Scientist: A phenylalanine in one of the target's loops lies between both helices of our starting binder. The target is the thioredoxin domain of a peroxiredoxin from Aquifex aeolicus.

Target sequence: PRLGEPAPAFEAQTTFGPVKFPDDFKGQWVVLFSHPADFTPVCTTEFVAFAKNYEEFKKRNVQLIGLSVDSNFSHIAWVMNIKEKFGIEIPFPIIADHNMEVAKKYGMIHPAQSTTFTVRALFVIDDKGILRAMIYYPLTTGRNIREVIRLVDALQT

Starting binder: SPLTEEEREDIEEQLRYMIKAYEMYMDMREEYRRLVRRHHDPEYARILARVEANIPEAEREIARYRRMLANQ

The predicted pose of the binder on its target:
Amino acid sequence: PRLGEPAPAFEAQTTFGPVKFPDDFKGQWVVLFSHPADFTPVCTTEFVAFAKNYEEFKKRNVQLIGLSVDSNFSHIAWVMNIKEKFGIEIPFPIIADHNMEVAKKYGMIHPAQSTTFTVRALFVIDDKGILRAMIYYPLTTGRNIREVIRLVDALQT
Amino acid sequence: SPLTEEEREDIEEQLRYMIKAYEMYMDMREEYRRLVRRHHDPEYARILARVEANIPEAEREIARYRRMLANQ
């Protein structure tokens, strides 16, 4: 996808049930972000950070949506173990993109990094469904939540 | 260079989270070893394999954060 164009539409299964993007999120900003794999240490601490900062996203009318190629079974097991161990609920849906359909539409598969896992991609999509920012990180580098919030603030100005 | 107070607090928080993740993997390893023995669903085996691979990665990350804090 390209900045300033409509973000690619999709239908997907998530930990919160099926979603239709952008239809189910009209009037909200969306931060769609991919992670390489459930349960891995960097991904786990990132999800904890997103969850702990969820109110900051809500204040800004932003819906978080996670994604990986893992099954919904894996996502649910991961979320439940995070709740059990960290005492933190993950308050946003995670797409089970097992067939890589959404990942390919958004260019989340970078073969030099992995042919079977997404990179750490993040897309900021405004309340009209327009793609406003894209960030790609390699599998090994976690994202800074303060920078994501700063980026949203800058784009909403 | 010495860490600022804010930088040190950020690293300490990340270390606390990584220790909790490590503890989660240790608990999950024991639980999923039992589930794999009692059930034939390949999802349990896939999760166990990933959890077992994650343990040394978490150990390396914990060591890294501890070194960053010690080098002030």
């Amino acid at each position: 996808p390209r900045l300033g164009e409509p973000a690619p539409a999709f239908e997907a299964q998530t930990t919160f049930g099926p979603v239709k993007f952008p239809d189910d999120f009209k009037g909200q900003w969306v931060v769609l972000f991919s992670h390489p794999a459930d349960f891995t240490p960097v991904c786990t601490t990132e999800f904890v950070a997103f969850a702990k900062n969820y109110e900051e996203f809500k204040k800004r009318n932003v819906q978080l949506i996670g994604l990986s190629v893992d099954s919904n079974f894996s996502h649910i097991a991961w979320v439940m173990n995070i709740k059990e161990k960290f005492g933190i609920e993950i308050p946003f849906p995670i797409i089970a993109d097992h067939n890589m359909e959404v990942a390919k539409k958004y260019g989340m598969i970078h073969p030099a990094q992995s042919t079977t896992f997404t990179v750490r991609a993040l897309f900021v999509i405004d309340d009209k469904g327009i793609l406003r920012a894209m960030i790609y990180y390699p599998l090994t580098t976690g994202r800074n939540i303060r920078e994501v919030i700063r980026l949203v603030d800058a784009l909403q100005t | 260079s010495p860490l600022t107070e804010e930088e040190r607090e950020d690293i300490e928080e990340q270390l606390r989270y990584m220790i909790k993740a490590y503890e989660m993997y240790m608990d999950m390893r024991e639980e999923y070893r039992r589930l794999v023995r009692r059930h034939h669903d390949p999802e349990y085996a896939r999760i166990l394999a990933r959890v077992e691979a994650n343990i040394p990665e978490a150990e390396r990350e914990i060591a890294r954060y501890r070194r960053m804090l010690a080098n002030q």

Colleague: That is the target's F39. Every structure and effect on binding here comes from computation, with no experiment behind it.

Scientist: What about a candidate with M to I at position 24, Y to I at 25, Y to V at 32 and I to W at 47?

Colleague: It ranks worse than the starting design, our parent. Binder M24 rests against the target's N81, I82 and K85, while binder Y25 and I47 both touch target F39. The candidate has no reliable pose, so no single mutation can be blamed.

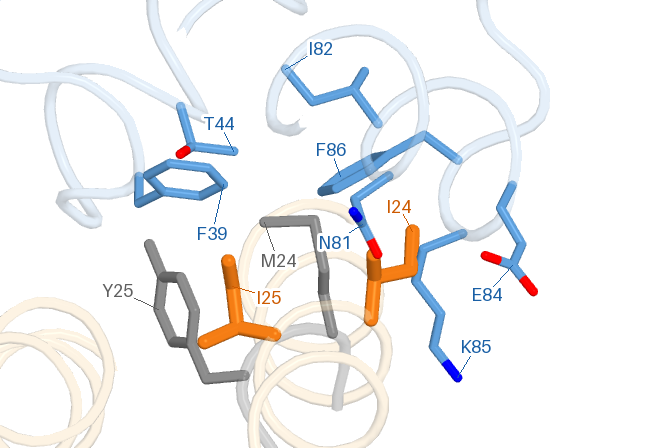
Y to I at 25 and M to I at 24, overlaid on the parent's pose near target F39 and I82, with old side chains gray, new ones orange and target residues blue. Only one of the repeated predictions is pictured each time, with dashes for its possible hydrogen bonds; only those that persist from model to model count as bonds in the text.

Scientist: And I to L at position 47 alone?

Colleague: Predicted affinity falls. Isoleucine sits against the target's F39 and F73. Leucine is similarly hydrophobic, so its branching may matter, though its placement is uncertain.

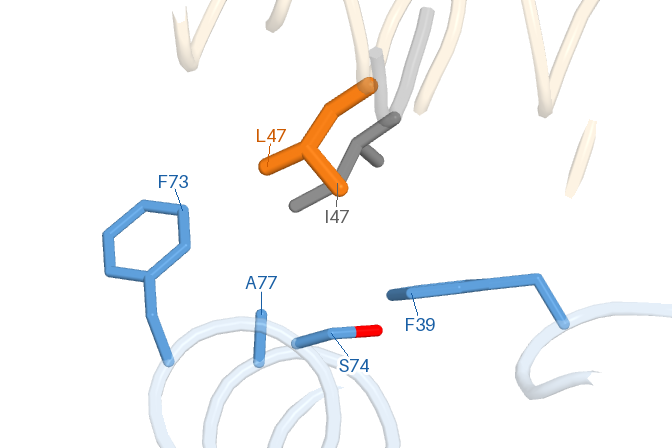
I to L at 47, beside target F39 and F73.

Scientist: D to M at position 10, Y to F at 25, N to D at 54 and E to T at 57?

Colleague: That is less likely to bind, by the model. The mutations remove groups that pair with the target's R146 and hydrogen-bond to its backbone at F39 and T40. Without a dependable structure, their effects stay unresolved.

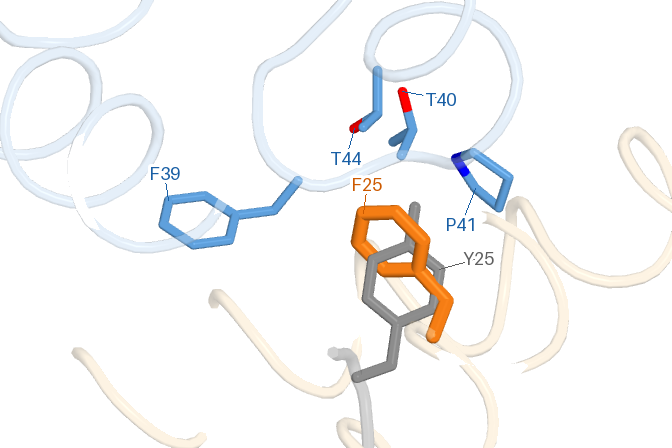
Y to F at 25, near target F39, T40 and P41.

Scientist: A to Y at position 21?

Colleague: It ranks far worse. The alanine only grazes the target's T44 and F86. A ring may not fit there, although the model settles on no clear arrangement.

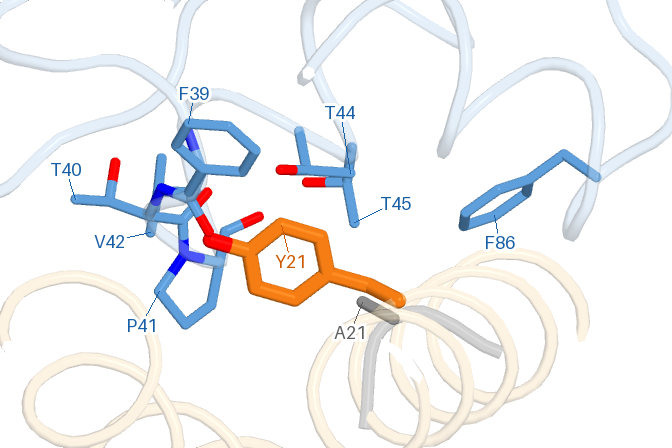
A to Y at 21, overlaid on the parent's pose near target T44 and F86.

Scientist: Y to L at position 25, E to R at 43, I to F at 47 and R to E at 50?

Colleague: These are predicted to diminish binding. Binder R50 forms a salt bridge with target D70, which glutamate could repel. With four mutations and an uncertain pose, that is only a guess.

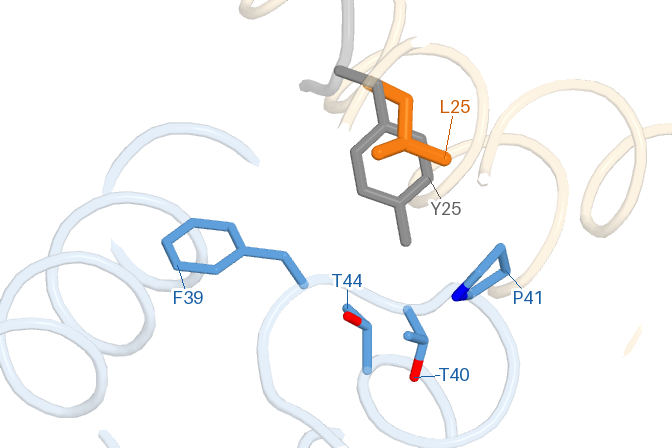
Y to L at 25, near target F39 and P41.

Scientist: M to I at position 18?

Colleague: The candidate is predicted to bind more weakly. Flexible methionine lies against the target's P41. A shorter, branched side chain might reach it less well, but no trustworthy pose confirms this.

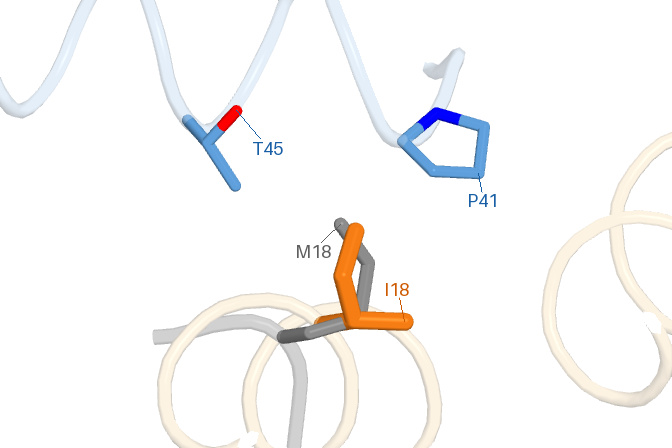
M to I at 18, beside target P41 and T45.

Scientist: E to Y at position 61?

Colleague: Predicted affinity rises, making this the new parent. Glutamate, on the binder's second helix, has no lasting target contact. Tyrosine leans on the target's V42 and hydrogen-bonds to the backbone of T140, apparently extending the interface.

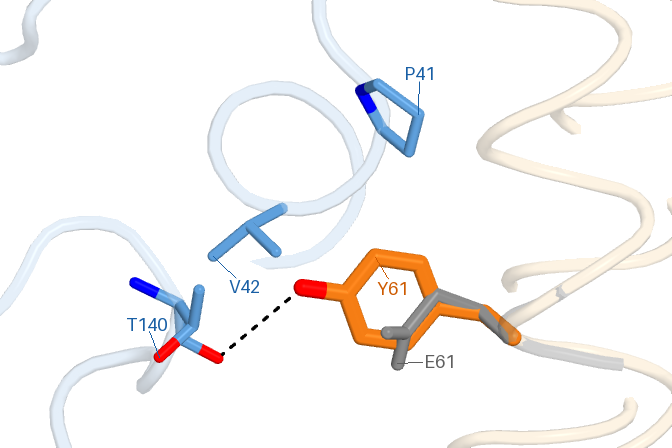
E to Y at 61, near target V42 and T140.

Scientist: E to V at position 6, Y to W at 17, M to F at 24 and E to Y at 31?

Colleague: Together they rank far worse. The binder gives up the E6 charge that pairs with target R146 and adds bulk along its first helix. Either could hurt, and the binding geometry is too uncertain to say.

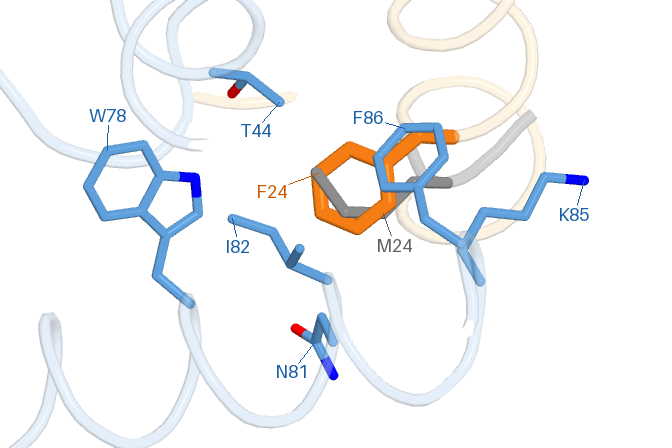
M to F at 24, near target N81, I82 and K85.

Scientist: Y to H at position 25?

Colleague: It ranks better and becomes the parent. Histidine keeps the hydrogen bond to the target's F39 backbone but drops those to T40 and T44, and binder N54 loses its bond to F39. The contacts don't explain the gain.

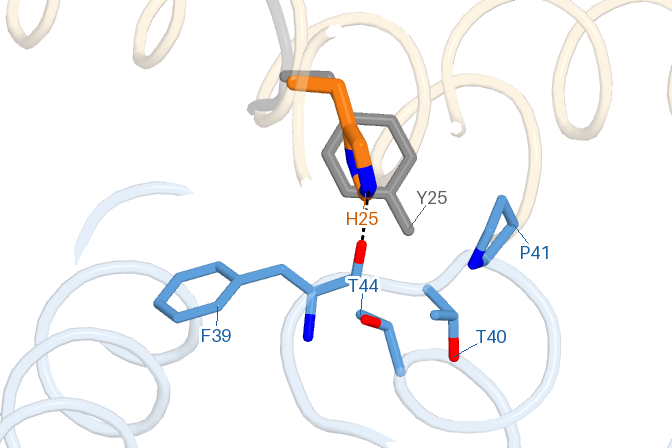
Y to H at 25, beside target F39, T40 and T44.

Scientist: Y to D at position 17?

Colleague: This is predicted to boost binding, and it carries forward. Aspartate gives up the target's V48, still touches T45 and F86, and turns a hydrogen bond with K52 into a salt bridge. Charge pairing seems to outweigh the lost ring.

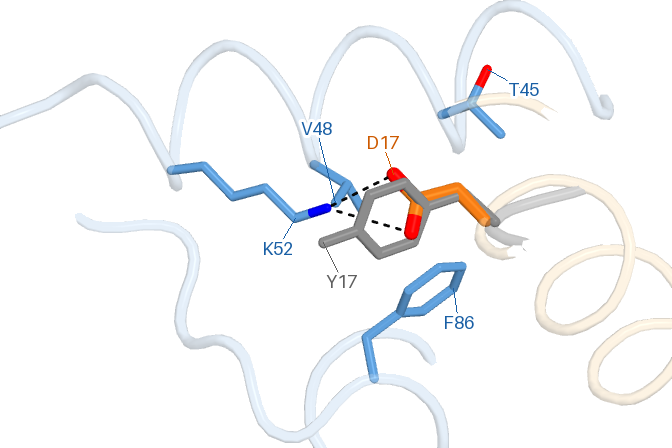
D replacing Y at 17, near target T45, K52 and F86.

Scientist: Then D to Q at position 17?

Colleague: Predicted affinity falls. Neutral glutamine keeps only the target's T45, losing F86 and the K52 salt bridge, while binder A21 slips off target T44. That supports a role for the negative charge.

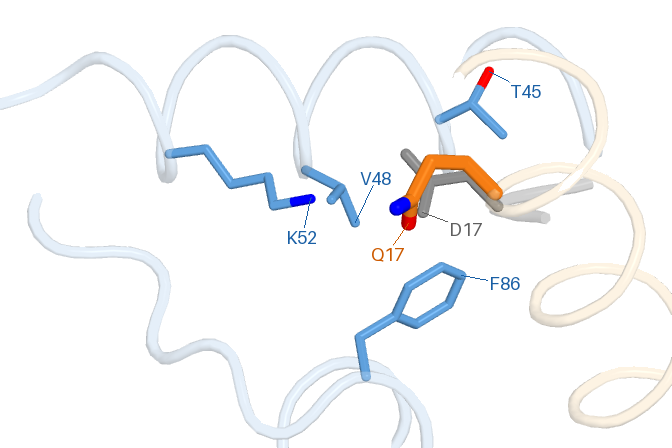
D to Q at 17, near target T45 and K52.

Scientist: R to I at position 50?

Colleague: The candidate is predicted to bind much more weakly. Arginine touches the target's A37 and F39, hydrogen-bonds to the D38 backbone and pairs with D70. Isoleucine retains only F39. Binder R46 picks up D70, apparently without compensating.

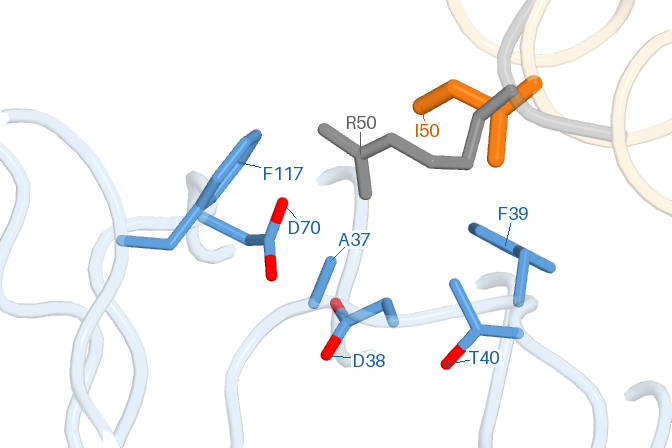
R to I at 50, near target D38, F39 and D70.

Scientist: M to W at position 18, with R to K at 50?

Colleague: That pair ranks far worse. Lysine keeps the target's F39 and D70 but misses A37 and the D38 backbone. Tryptophan adds target V42, yet binder D10, D17 and A21 each lose a contact. Either mutation could be responsible.

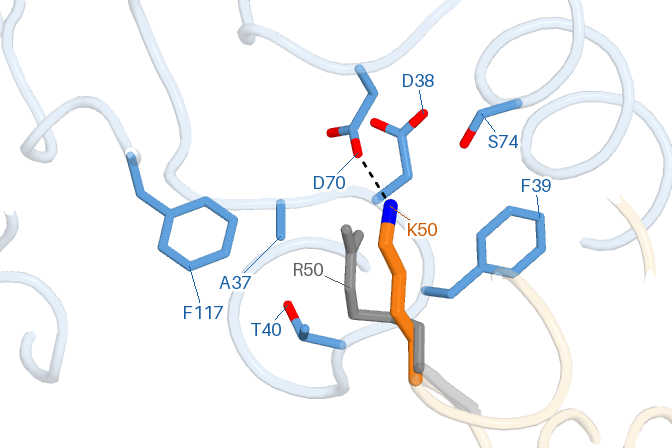
R to K at 50, near target D38, F39 and D70.

Scientist: R to N at position 50?

Colleague: By the model, it is less likely to bind. Short, neutral asparagine loses the target's D70 and hardly reaches D38 and F39. Arginine's length and charged, hydrogen-bonding tip both seem useful.

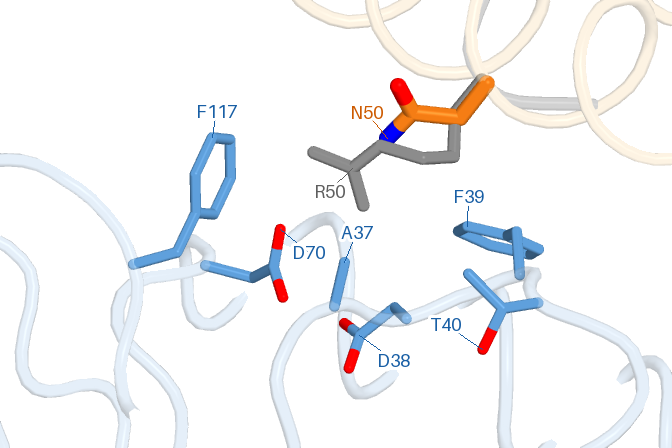
R to N at 50, near target D38, F39 and D70.

Scientist: Y to V at position 61?

Colleague: Predicted affinity is about unchanged, so tyrosine stays. Valine loses the bond to target T140 and just brushes V42, which binder M18 now contacts. That hydrogen bond therefore looks dispensable.

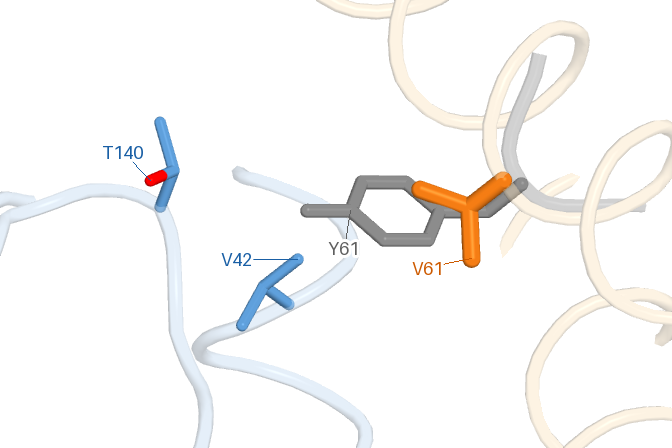
Y to V at 61, near target V42 and T140.

Scientist: A to T at position 21 and E to R at 43?

Colleague: The candidate is predicted to bind more tightly, and both carry forward. Threonine adds the target's P41 to alanine's T44 contact. Arginine stays on target F73 but loses the hydrogen bond to S71, and binder H25 and R50 shed some packing. Threonine may fill a small gap, but neither mutation is isolated.

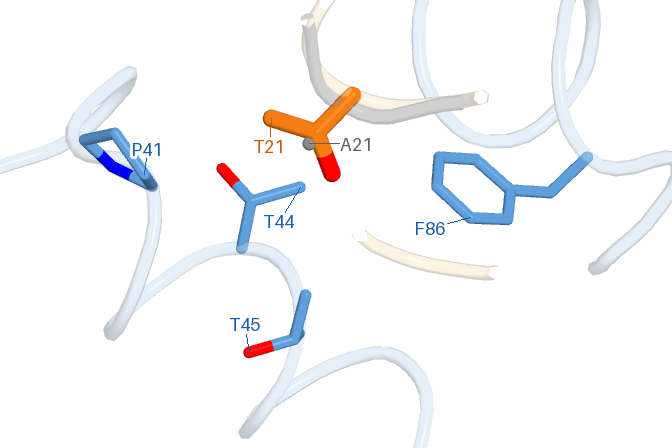
A to T at 21, beside target P41 and T44.

Scientist: E to Q at position 23, I to V at 47, R to S at 50 and V to I at 51?

Colleague: Predicted affinity falls sharply. Positions 23, 47 and 51 keep their target partners, while serine loses the target's D70 and the D38 backbone bond. Suspicion rests on position 50, consistent with its single mutations.

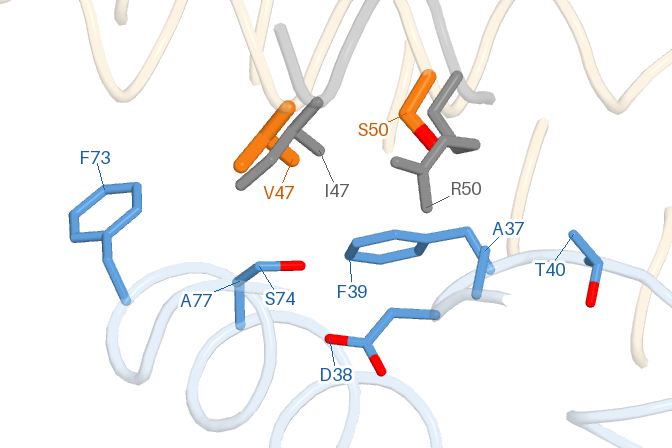
R to S at 50 and I to V at 47, near target D38, F39 and F73.

Scientist: Q to E at position 14, K to L at 20, H to F at 25 and E to K at 31?

Colleague: This ranks better and becomes the parent. Binder E14 hydrogen-bonds to target T45, which glutamine only skims. Leucine adds target K85 to the F86 contact. Phenylalanine trades histidine's backbone bond for packing on the target's F39, T40 and P41. Binder K31, where glutamate scarcely touches, bonds to target N81 and pairs with E84. Binder E23 also gains a salt bridge with target K85, while binder T21 leaves P41. The mutations share the credit.

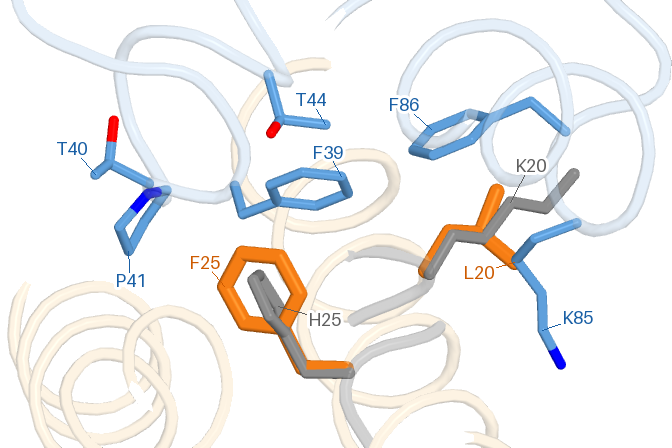
H to F at 25 and K to L at 20, near target F39, P41, K85 and F86.

Scientist: Which design comes out best overall?

Colleague: That one, which ranks far better than the start and has a confidently predicted interface.

Final binder: SPLTEEEREDIEEELRDMILTYEMFMDMREKYRRLVRRHHDPRYARILARVEANIPEAERYIARYRRMLANQ

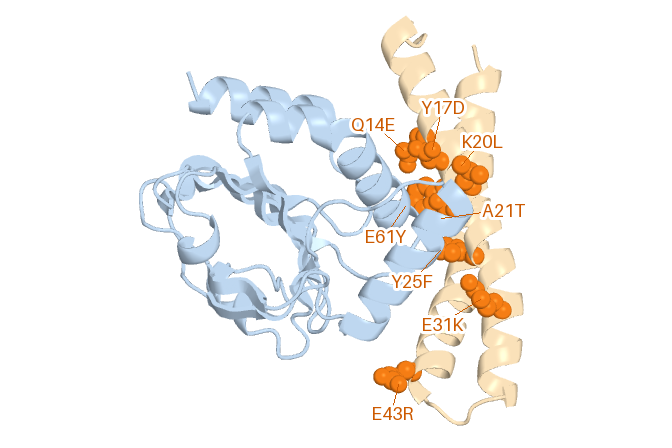
The whole final complex, with the target pale blue, the binder pale orange and side chains differing from the start as orange spheres.

Scientist: So what does this target want from a binder?

Colleague: The predictions favor nonpolar cover around its F39, P41 and F73, supplied by binder M18, F25, M28, Y44, I47 and V51, with L20 and M24 against its I82-to-F86 stretch. They favor matched charges nearby, best supported by binder R50 reaching target D70 and the D38 backbone, and binder D17 meeting target K52. The binder's E6 and D10 also face target R146, and its E23 and D27 face target K85. Position 21 suits a small side chain, and 61 does similarly with tyrosine or valine. The model disfavors replacing R50, a large ring at 21, glutamine at 17, and even the conservative swaps to isoleucine at 18 or leucine at 47.